# Editing a helical minibinder against a LytR/AlgR response regulator

The starting design was an 86-residue minibinder that rested mainly on its second and third helices. Its target was a LytR/AlgR family response regulator transcription factor from Flavihumibacter, possibly a single domain of that protein.

Target sequence: MKELVFRTAGKWELVLQEEIQYIESCNKLSKVVTVHREYLLSTPLQVLADHLPPDLFIKVHRSFIVSKLHIRGISKGSVLVADKELPISRLGRSELKQKCRMFV

Starting binder: SSFSKEELRNIYDRALEAIKENFDAAALFAAQEASKYGISAIQVVFFLDEVGNKKDLSPEEFAKKFIEFLKEQSKEAKKKKKKKKQ

The two are predicted to dock like this:
Amino acid sequence: MKELVFRTAGKWELVLQEEIQYIESCNKLSKVVTVHREYLLSTPLQVLADHLPPDLFIKVHRSFIVSKLHIRGISKGSVLVADKELPISRLGRSELKQKCRMFV
Amino acid sequence: SSFSKEELRNIYDRALEAIKENFDAAALFAAQEASKYGISAIQVVFFLDEVGNKKDLSPEEFAKKFIEFLKEQSKEAKKKKKKKKQ
């Protein structure tokens, strides 16, 4: 039930951590995908990875951070988050197994 | 409630590190740190908006103001809890 605070286009956005599904790197912007809408941040993905709660958010690929709460499935090279299949690295998969015992 | 000197120094150093990286990192840090003390995200937004309007805010001044913010708002959060409990 904690909000994260993002600054987008001169506005402050309060976003519930539990509503964030994944974050994608897009042309030097970070797209935060939630259950309600998307937010475009000028914050680099690595800055988000370094400052988001590590118990909840896992950087699984150079271009993706996923929320543990919204993982629906895992395959060898991808993770299903909501209805989107996202690529994961071998190291990202290992990190998911370590942090998500019931999924792997 | 009351902060130890060691706790405040740790928070100060982490706030300083975050703002030196960029203001977005500082905002993420501030909201997450303040929540540990019962301070709402909207209260943090008012703080961030106030300090973000200052052109020449040094990283040290940001960290100092954040510490002051935590101490002040932590007292107010506890006051509201006791008032509702009566």

All structures and binding outcomes here were computed, and none came from an assay.

The binder's second helix stretched across the target, from strand residues Leu4, Val5, Phe6 and Trp12 to His51 on a helix. Its third helix lay against target Glu3, Val5, Trp12 and Leu14, while its first reached target Val47 and His51. Each variant below edited the parent, meaning the best binder up to that point, and was compared with it.

## Ile19Val/Ile42Lys

The likely effect of Ile19Val/Ile42Lys was much stronger predicted binding, and this variant became the parent. Binder position 19, in the first helix, stayed off the target, and position 42, in the third, only grazed target Leu14 with either side chain. Binder Asp24 gained a salt bridge to target Arg7, while binder Val45 lost touch with Leu14. These shifts hardly explained so large a gain, and neither edit could be credited alone.

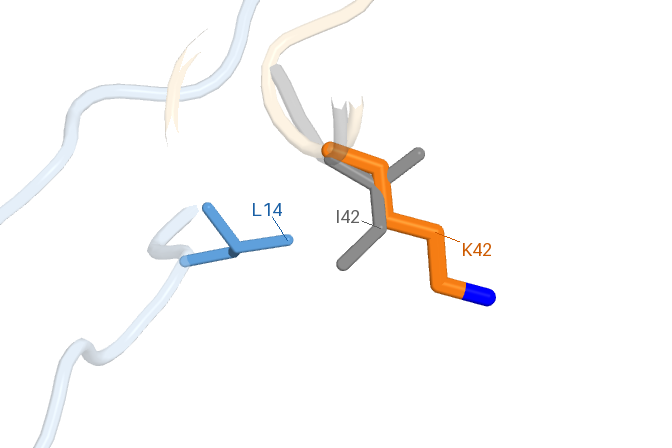
Ile42Lys beside target Leu14, with the old side chain in gray, the new one in orange and target residues in blue. Throughout, dashed lines are the polar contacts of just the one model drawn; the description keeps to bonds found in a majority of the models.

## Glu21Pro/Leu28Ile/Ala31Asn

Adding Glu21Pro/Leu28Ile/Ala31Asn was expected to make binding far weaker, so the parent stayed. Proline removed the first helix's hydrogen bond to target His51. In the second helix, Ile28 traded target Phe6 for target Leu48, and Asn31 hydrogen-bonded to the backbone of target Glu3. Binder Asp24 also let go of target Arg7 and Thr43. Any of the edits could have been responsible.

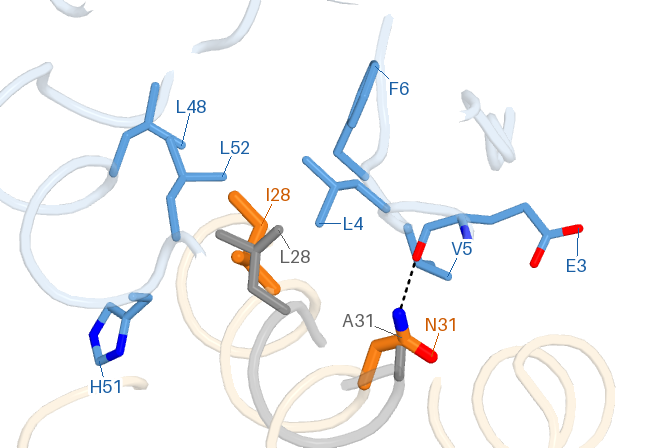
Leu28Ile and Ala31Asn among target Glu3, Val5, Phe6, Leu48 and His51.

## Ala27Met

A quick computational pass on Ala27Met suggested that it hurt binding badly, and it was dropped. The alanine, in the second helix, had rested against target Trp12. With methionine there, the binder could not be placed reliably, perhaps because the longer side chain had no room.

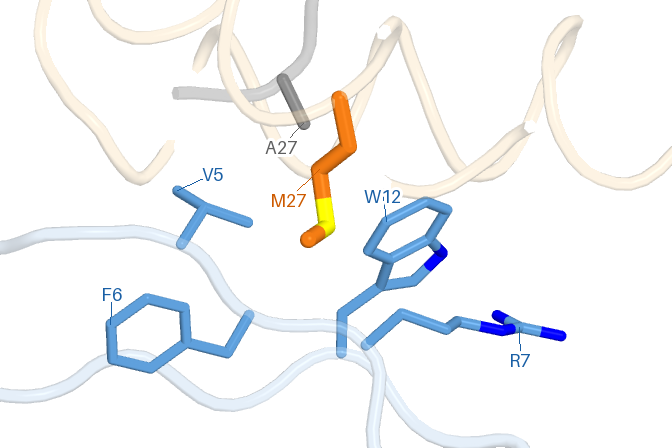
Ala27Met near target Val5, Phe6, Arg7 and Trp12.

## Ala18Val

The model suggested that Ala18Val left affinity higher than before, and the edit was kept. In the first helix, alanine had only brushed target His51, whereas valine settled against it. The extra nonpolar bulk probably filled a gap beside the ring. The gain came even though binder Asp24 lost its salt bridge to target Arg7.

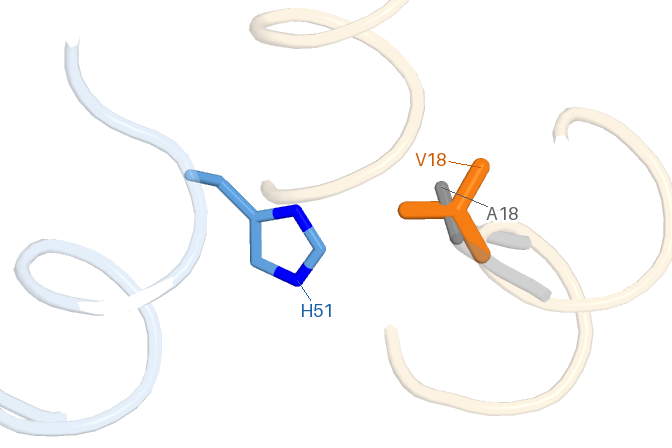
Ala18Val beside target His51.

## Ala27Met/Ala41Val

Ala27Met/Ala41Val appeared to impair predicted binding severely and was set aside. The binder's alanines had touched target Trp12 and Glu3, respectively, but the variant had no dependable placement. Ala27Met had already done that alone, so little could be learned about Val41.

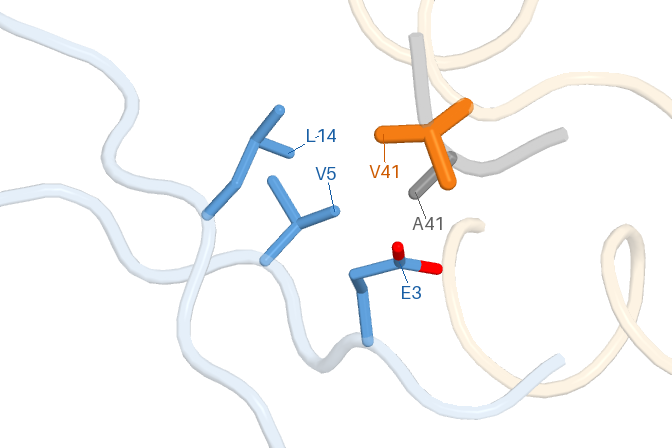
Ala41Val near target Glu3, Val5 and Leu14.

## Ala27Gly

The likely effect of Ala27Gly was stronger modelled binding, and it joined the parent. Glycine only skimmed target Val5 and Trp12, but neighboring binder Leu28 gained a backbone-to-backbone hydrogen bond with Val5. A few contacts went, including binder Asp24's hydrogen bond to target Thr43. Glycine usually costs helix stability, but here removing a methyl group may have let the helix sit closer to the target's strand.

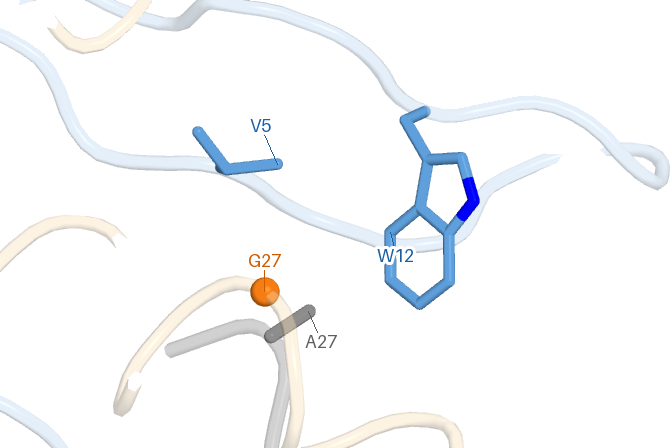
Ala27Gly next to target Val5 and Trp12.

## Leu28Glu

Putting Leu28Glu into the binder was predicted to weaken binding greatly, and the leucine stayed. It had nestled among target Leu4, Phe6 and His51. Glutamate kept Leu4 and a hydrogen bond to the backbone of target Val5, but lost both rings. A charged group was probably costly in this largely nonpolar pocket.

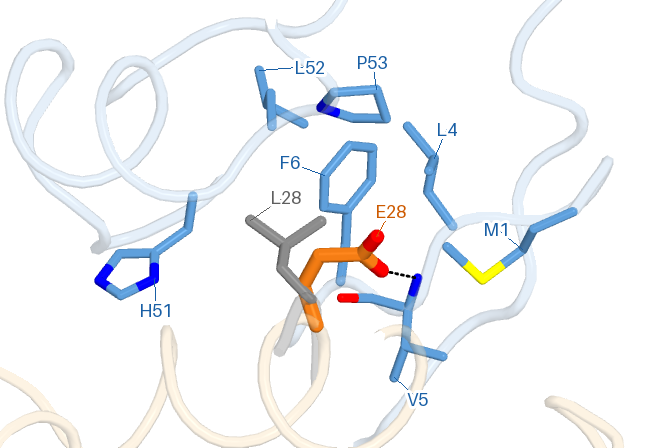
Leu28Glu among target Leu4, Val5, Phe6, His51 and Leu52.

## Glu21Gln/Phe23Tyr/Gln32Val

On a quick pass, Glu21Gln/Phe23Tyr/Gln32Val seemed to help predicted binding, and all three edits were carried forward. Binder Gln21 gave up a hydrogen bond to target His51 but removed a negative charge near target Asp50. Tyr23 leaned on target Trp12 as phenylalanine had. Val32 exchanged a hydrogen bond to the His51 backbone for contact with target Met1, keeping target Pro53.

Binder Asn22 also gained a hydrogen bond to target Thr43, and binder Asp24 paired with target Arg7. Less repulsion and better nonpolar contact were both plausible, but no edit was isolated.

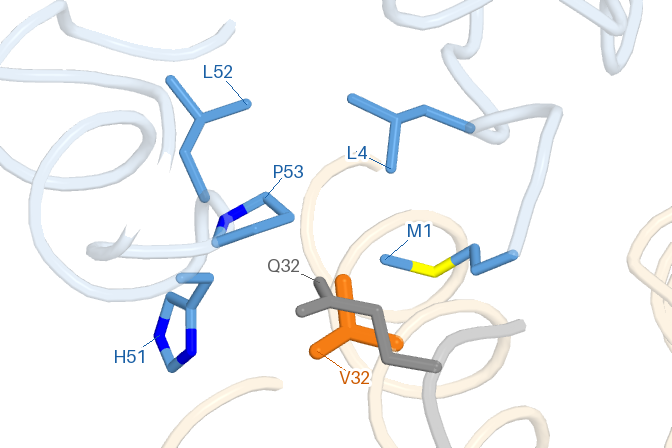
Gln32Val near target Met1, His51 and Pro53.

## Gly27Thr/Leu48Phe/Asp49Asn

The model put affinity with Gly27Thr/Leu48Phe/Asp49Asn far lower than before, and the variant was discarded. Binder Thr27 pressed against target Val5 and Trp12 and hydrogen-bonded to the Val5 backbone. In the third helix, Phe48 kept leucine's contact with Trp12, and Asn49 formed a hydrogen bond to it. Yet binder Tyr23 lost Trp12, and binder Asn22 lost target Thr43. Crowding around the tryptophan may have outweighed the new bonds.

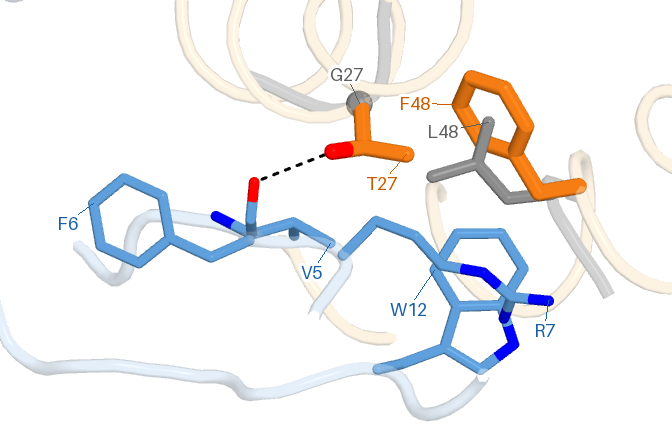
Gly27Thr and Leu48Phe around target Val5 and Trp12.

## Ala26Val

Ala26Val appeared to have essentially no effect on computed binding and was not kept. Neither residue at this second-helix position made lasting contact with the target. The binder's links from Asn22 to target Thr43 and from Asp24 to target Arg7 vanished without evident cost.

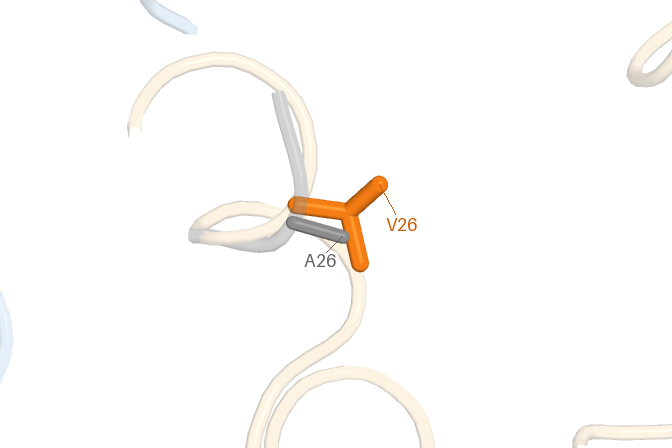
Ala26Val, with no target residue close enough to draw.

## Asp24Ser

The predicted effect of Asp24Ser was neither stronger nor weaker binding, so the parent stood. Serine, early in the second helix, still touched target Arg7 but lacked aspartate's salt bridge to it and hydrogen bond to target Ser42. Those bonds apparently added little, perhaps because water competed for the same groups.

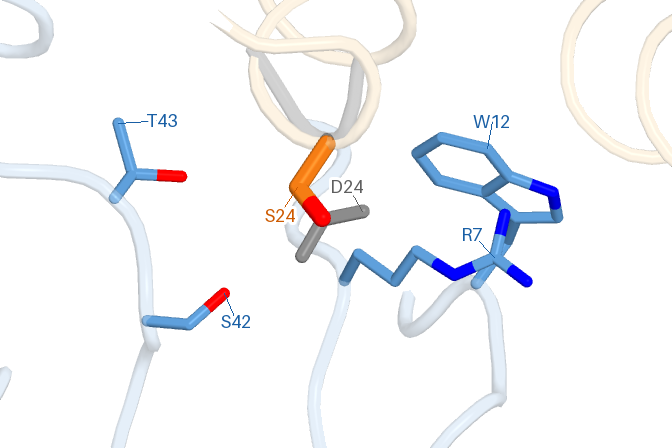
Asp24Ser near target Arg7, Ser42 and Thr43.

## Leu28Val/Phe46Glu

Adding Leu28Val/Phe46Glu was expected to make binding little different, and neither edit was retained. Binder Val28 lost target Leu4 and Leu48 but held target Phe6, His51 and Leu52, along with the backbone bond to Val5. A shorter nonpolar residue thus seemed adequate. Binder position 46, in the third helix, stayed clear of the target.

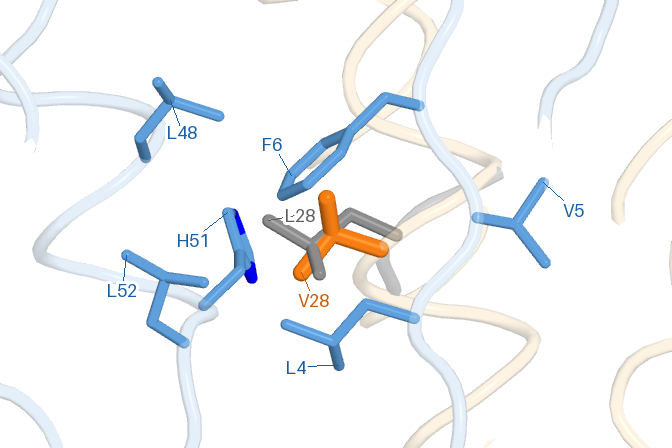
Leu28Val among target Leu4, Phe6, Leu48, His51 and Leu52.

## Val32Met/Ser35Asp/Lys42Ile

A first look at Val32Met/Ser35Asp/Lys42Ile suggested that it hurt predicted binding, and it was dropped. Binder Met32 and Asp35 both left target Met1, the former for target Leu52 and the latter for a salt bridge with target Lys2. Ile42 touched target Leu14 as lysine had. Losing Met1 or undoing the earlier Ile42Lys may have mattered, but the effects could not be separated.

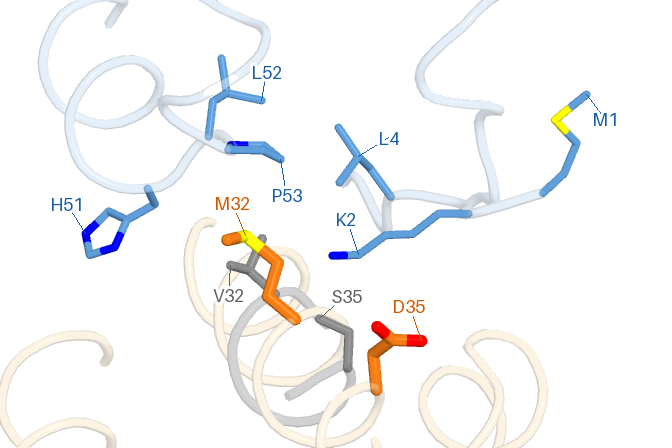
Val32Met and Ser35Asp near target Met1, Lys2, Leu52 and Pro53.

## Ala41Met

The model suggested that Ala41Met left affinity lower than before, so alanine stayed. Methionine kept the contact with target Glu3 and also reached target Leu14. The added contact did not explain the decline, though the extra bulk may have hindered the third helix from seating against the strands.

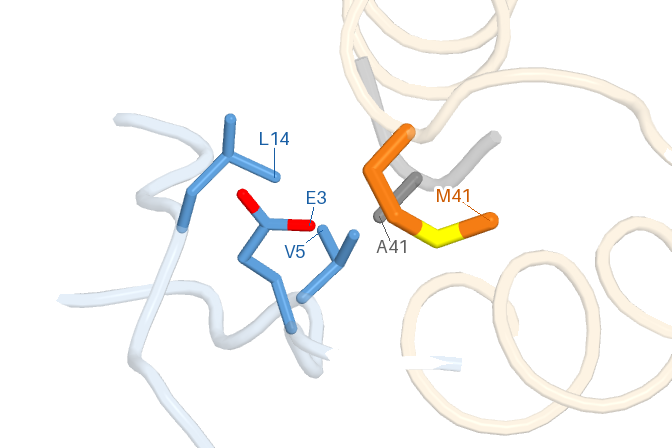
Ala41Met beside target Glu3, Val5 and Leu14.

## Ala15Met/Asn22Asp/Leu28Val

Ala15Met/Asn22Asp/Leu28Val appeared to leave modelled binding about where it was, and the parent was unchanged. Binder position 15, in the first helix, remained off the interface, and Asp22, in the following loop, preserved asparagine's hydrogen bond to target Thr43. Val28 again held the pocket's rings while losing target Leu4 and Leu48. Salt bridges from binder Asp24 and Asp56 to target Arg7 disappeared with no apparent penalty.

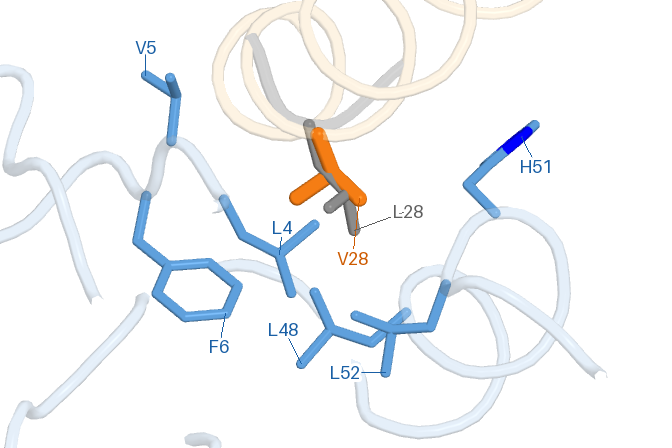
Leu28Val with target Val5, Phe6, His51 and Leu52.

## Asp24Trp/Gly27Val

The likely effect of Asp24Trp/Gly27Val was much weaker computed binding, and both edits were abandoned. Binder Trp24 touched target Arg7 without aspartate's polar bonds, and Val27 pushed against target Val5 and Trp12. As in the Thr27 variant, binder Tyr23 lost Trp12 and binder Asn22 lost target Thr43. This again hinted at crowding at position 27, although the bulky Trp24 could have contributed.

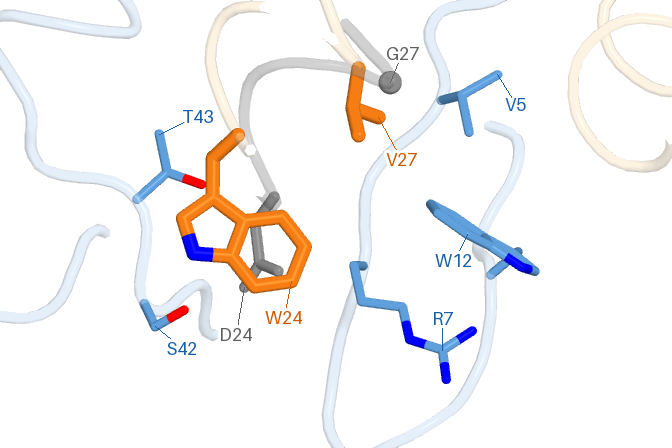
Asp24Trp and Gly27Val near target Val5, Arg7, Trp12 and Ser42.

## Ala41Trp/Asp56Pro

Introducing Ala41Trp/Asp56Pro was predicted to make binding far weaker, so the parent remained. Binder Ala41 had sat against target Glu3, and Asp56, in a loop, had paired with target Arg7. The variant yielded no trustworthy complex. Tryptophan may have been too large where even methionine was unfavorable, but proline could also have reshaped the loop.

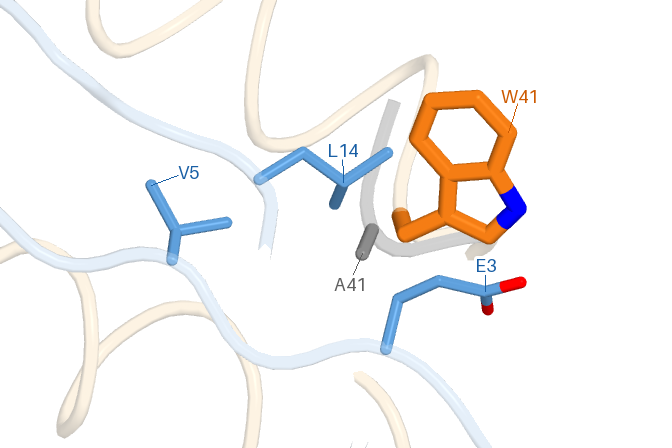
Ala41Trp near target Glu3, Val5 and Leu14.

## Ala31Tyr

A quick pass on Ala31Tyr pointed to a steep drop in predicted binding, and it was not kept. Alanine had touched target Val5, while tyrosine spread onto target Met1 and Glu3 as well. Binder Asp56 lost its salt bridge to target Arg7. One turn along from Gly27, this position probably also had little room above the strand.

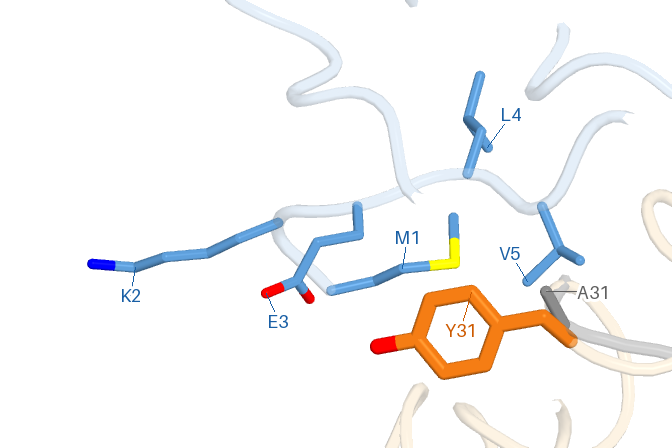
Ala31Tyr near target Met1, Glu3 and Val5.

## Asp24Glu/Phe29Asn/Val45Tyr

In the model, Asp24Glu/Phe29Asn/Val45Tyr left affinity far lower than before, and it was discarded. Binder Asp24 had bonded to target Arg7 and Ser42, Phe29 had grazed target His51, and Val45 had fitted among target Val5, Trp12 and Leu14. No reliable binding position emerged. Tyrosine may have overfilled valine's space, though the other edits could not be ruled out.

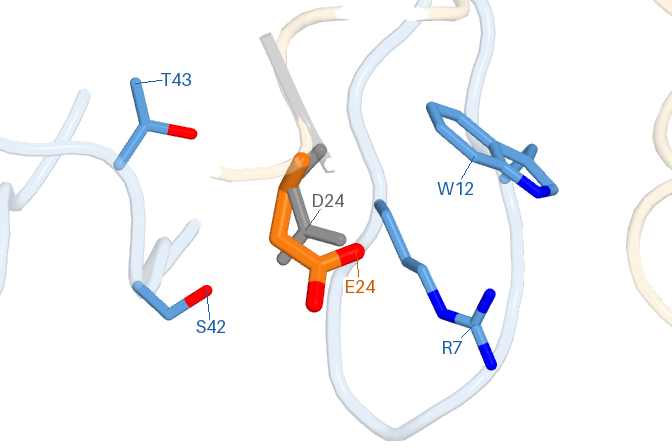
Asp24Glu near target Arg7, Ser42 and Thr43.

## The final design and what the target wants

The best design carried Ala18Val/Ile19Val/Glu21Gln/Phe23Tyr/Ala27Gly/Gln32Val/Ile42Lys. It was predicted to bind far better than the start, with a confidently modelled interface.

Final binder: SSFSKEELRNIYDRALEVVKQNYDAAGLFAAVEASKYGISAKQVVFFLDEVGNKKDLSPEEFAKKFIEFLKEQSKEAKKKKKKKKQ

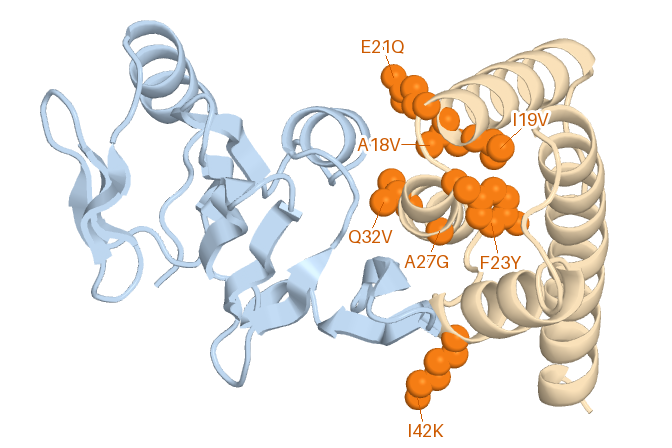
The final complex, with the target in pale blue, the binder in pale orange and side chains that differ from the start as orange spheres.

The predictions favored a close, largely nonpolar fit. Binder Leu28 filled the pocket of target Leu4, Phe6, Leu48, His51 and Leu52, where valine seemed tolerable and glutamate was not. Binder Val18 added contact with His51, and binder Tyr23, Val45 and Leu48 surrounded target Trp12. Binder Gln21, Val32 and Lys42 belonged to favorable combinations, though their individual worth remained unknown.

Where the binder's helices crossed the target's strands, the predictions favored very small residues: glycine at 27 and alanine at 31 and 41. Salt bridges to target Arg7 and the hydrogen bond to target Thr43 seemed dispensable. The things to avoid were charge at binder position 28 and added bulk at 27, 31 and 41, even when it brought new contacts.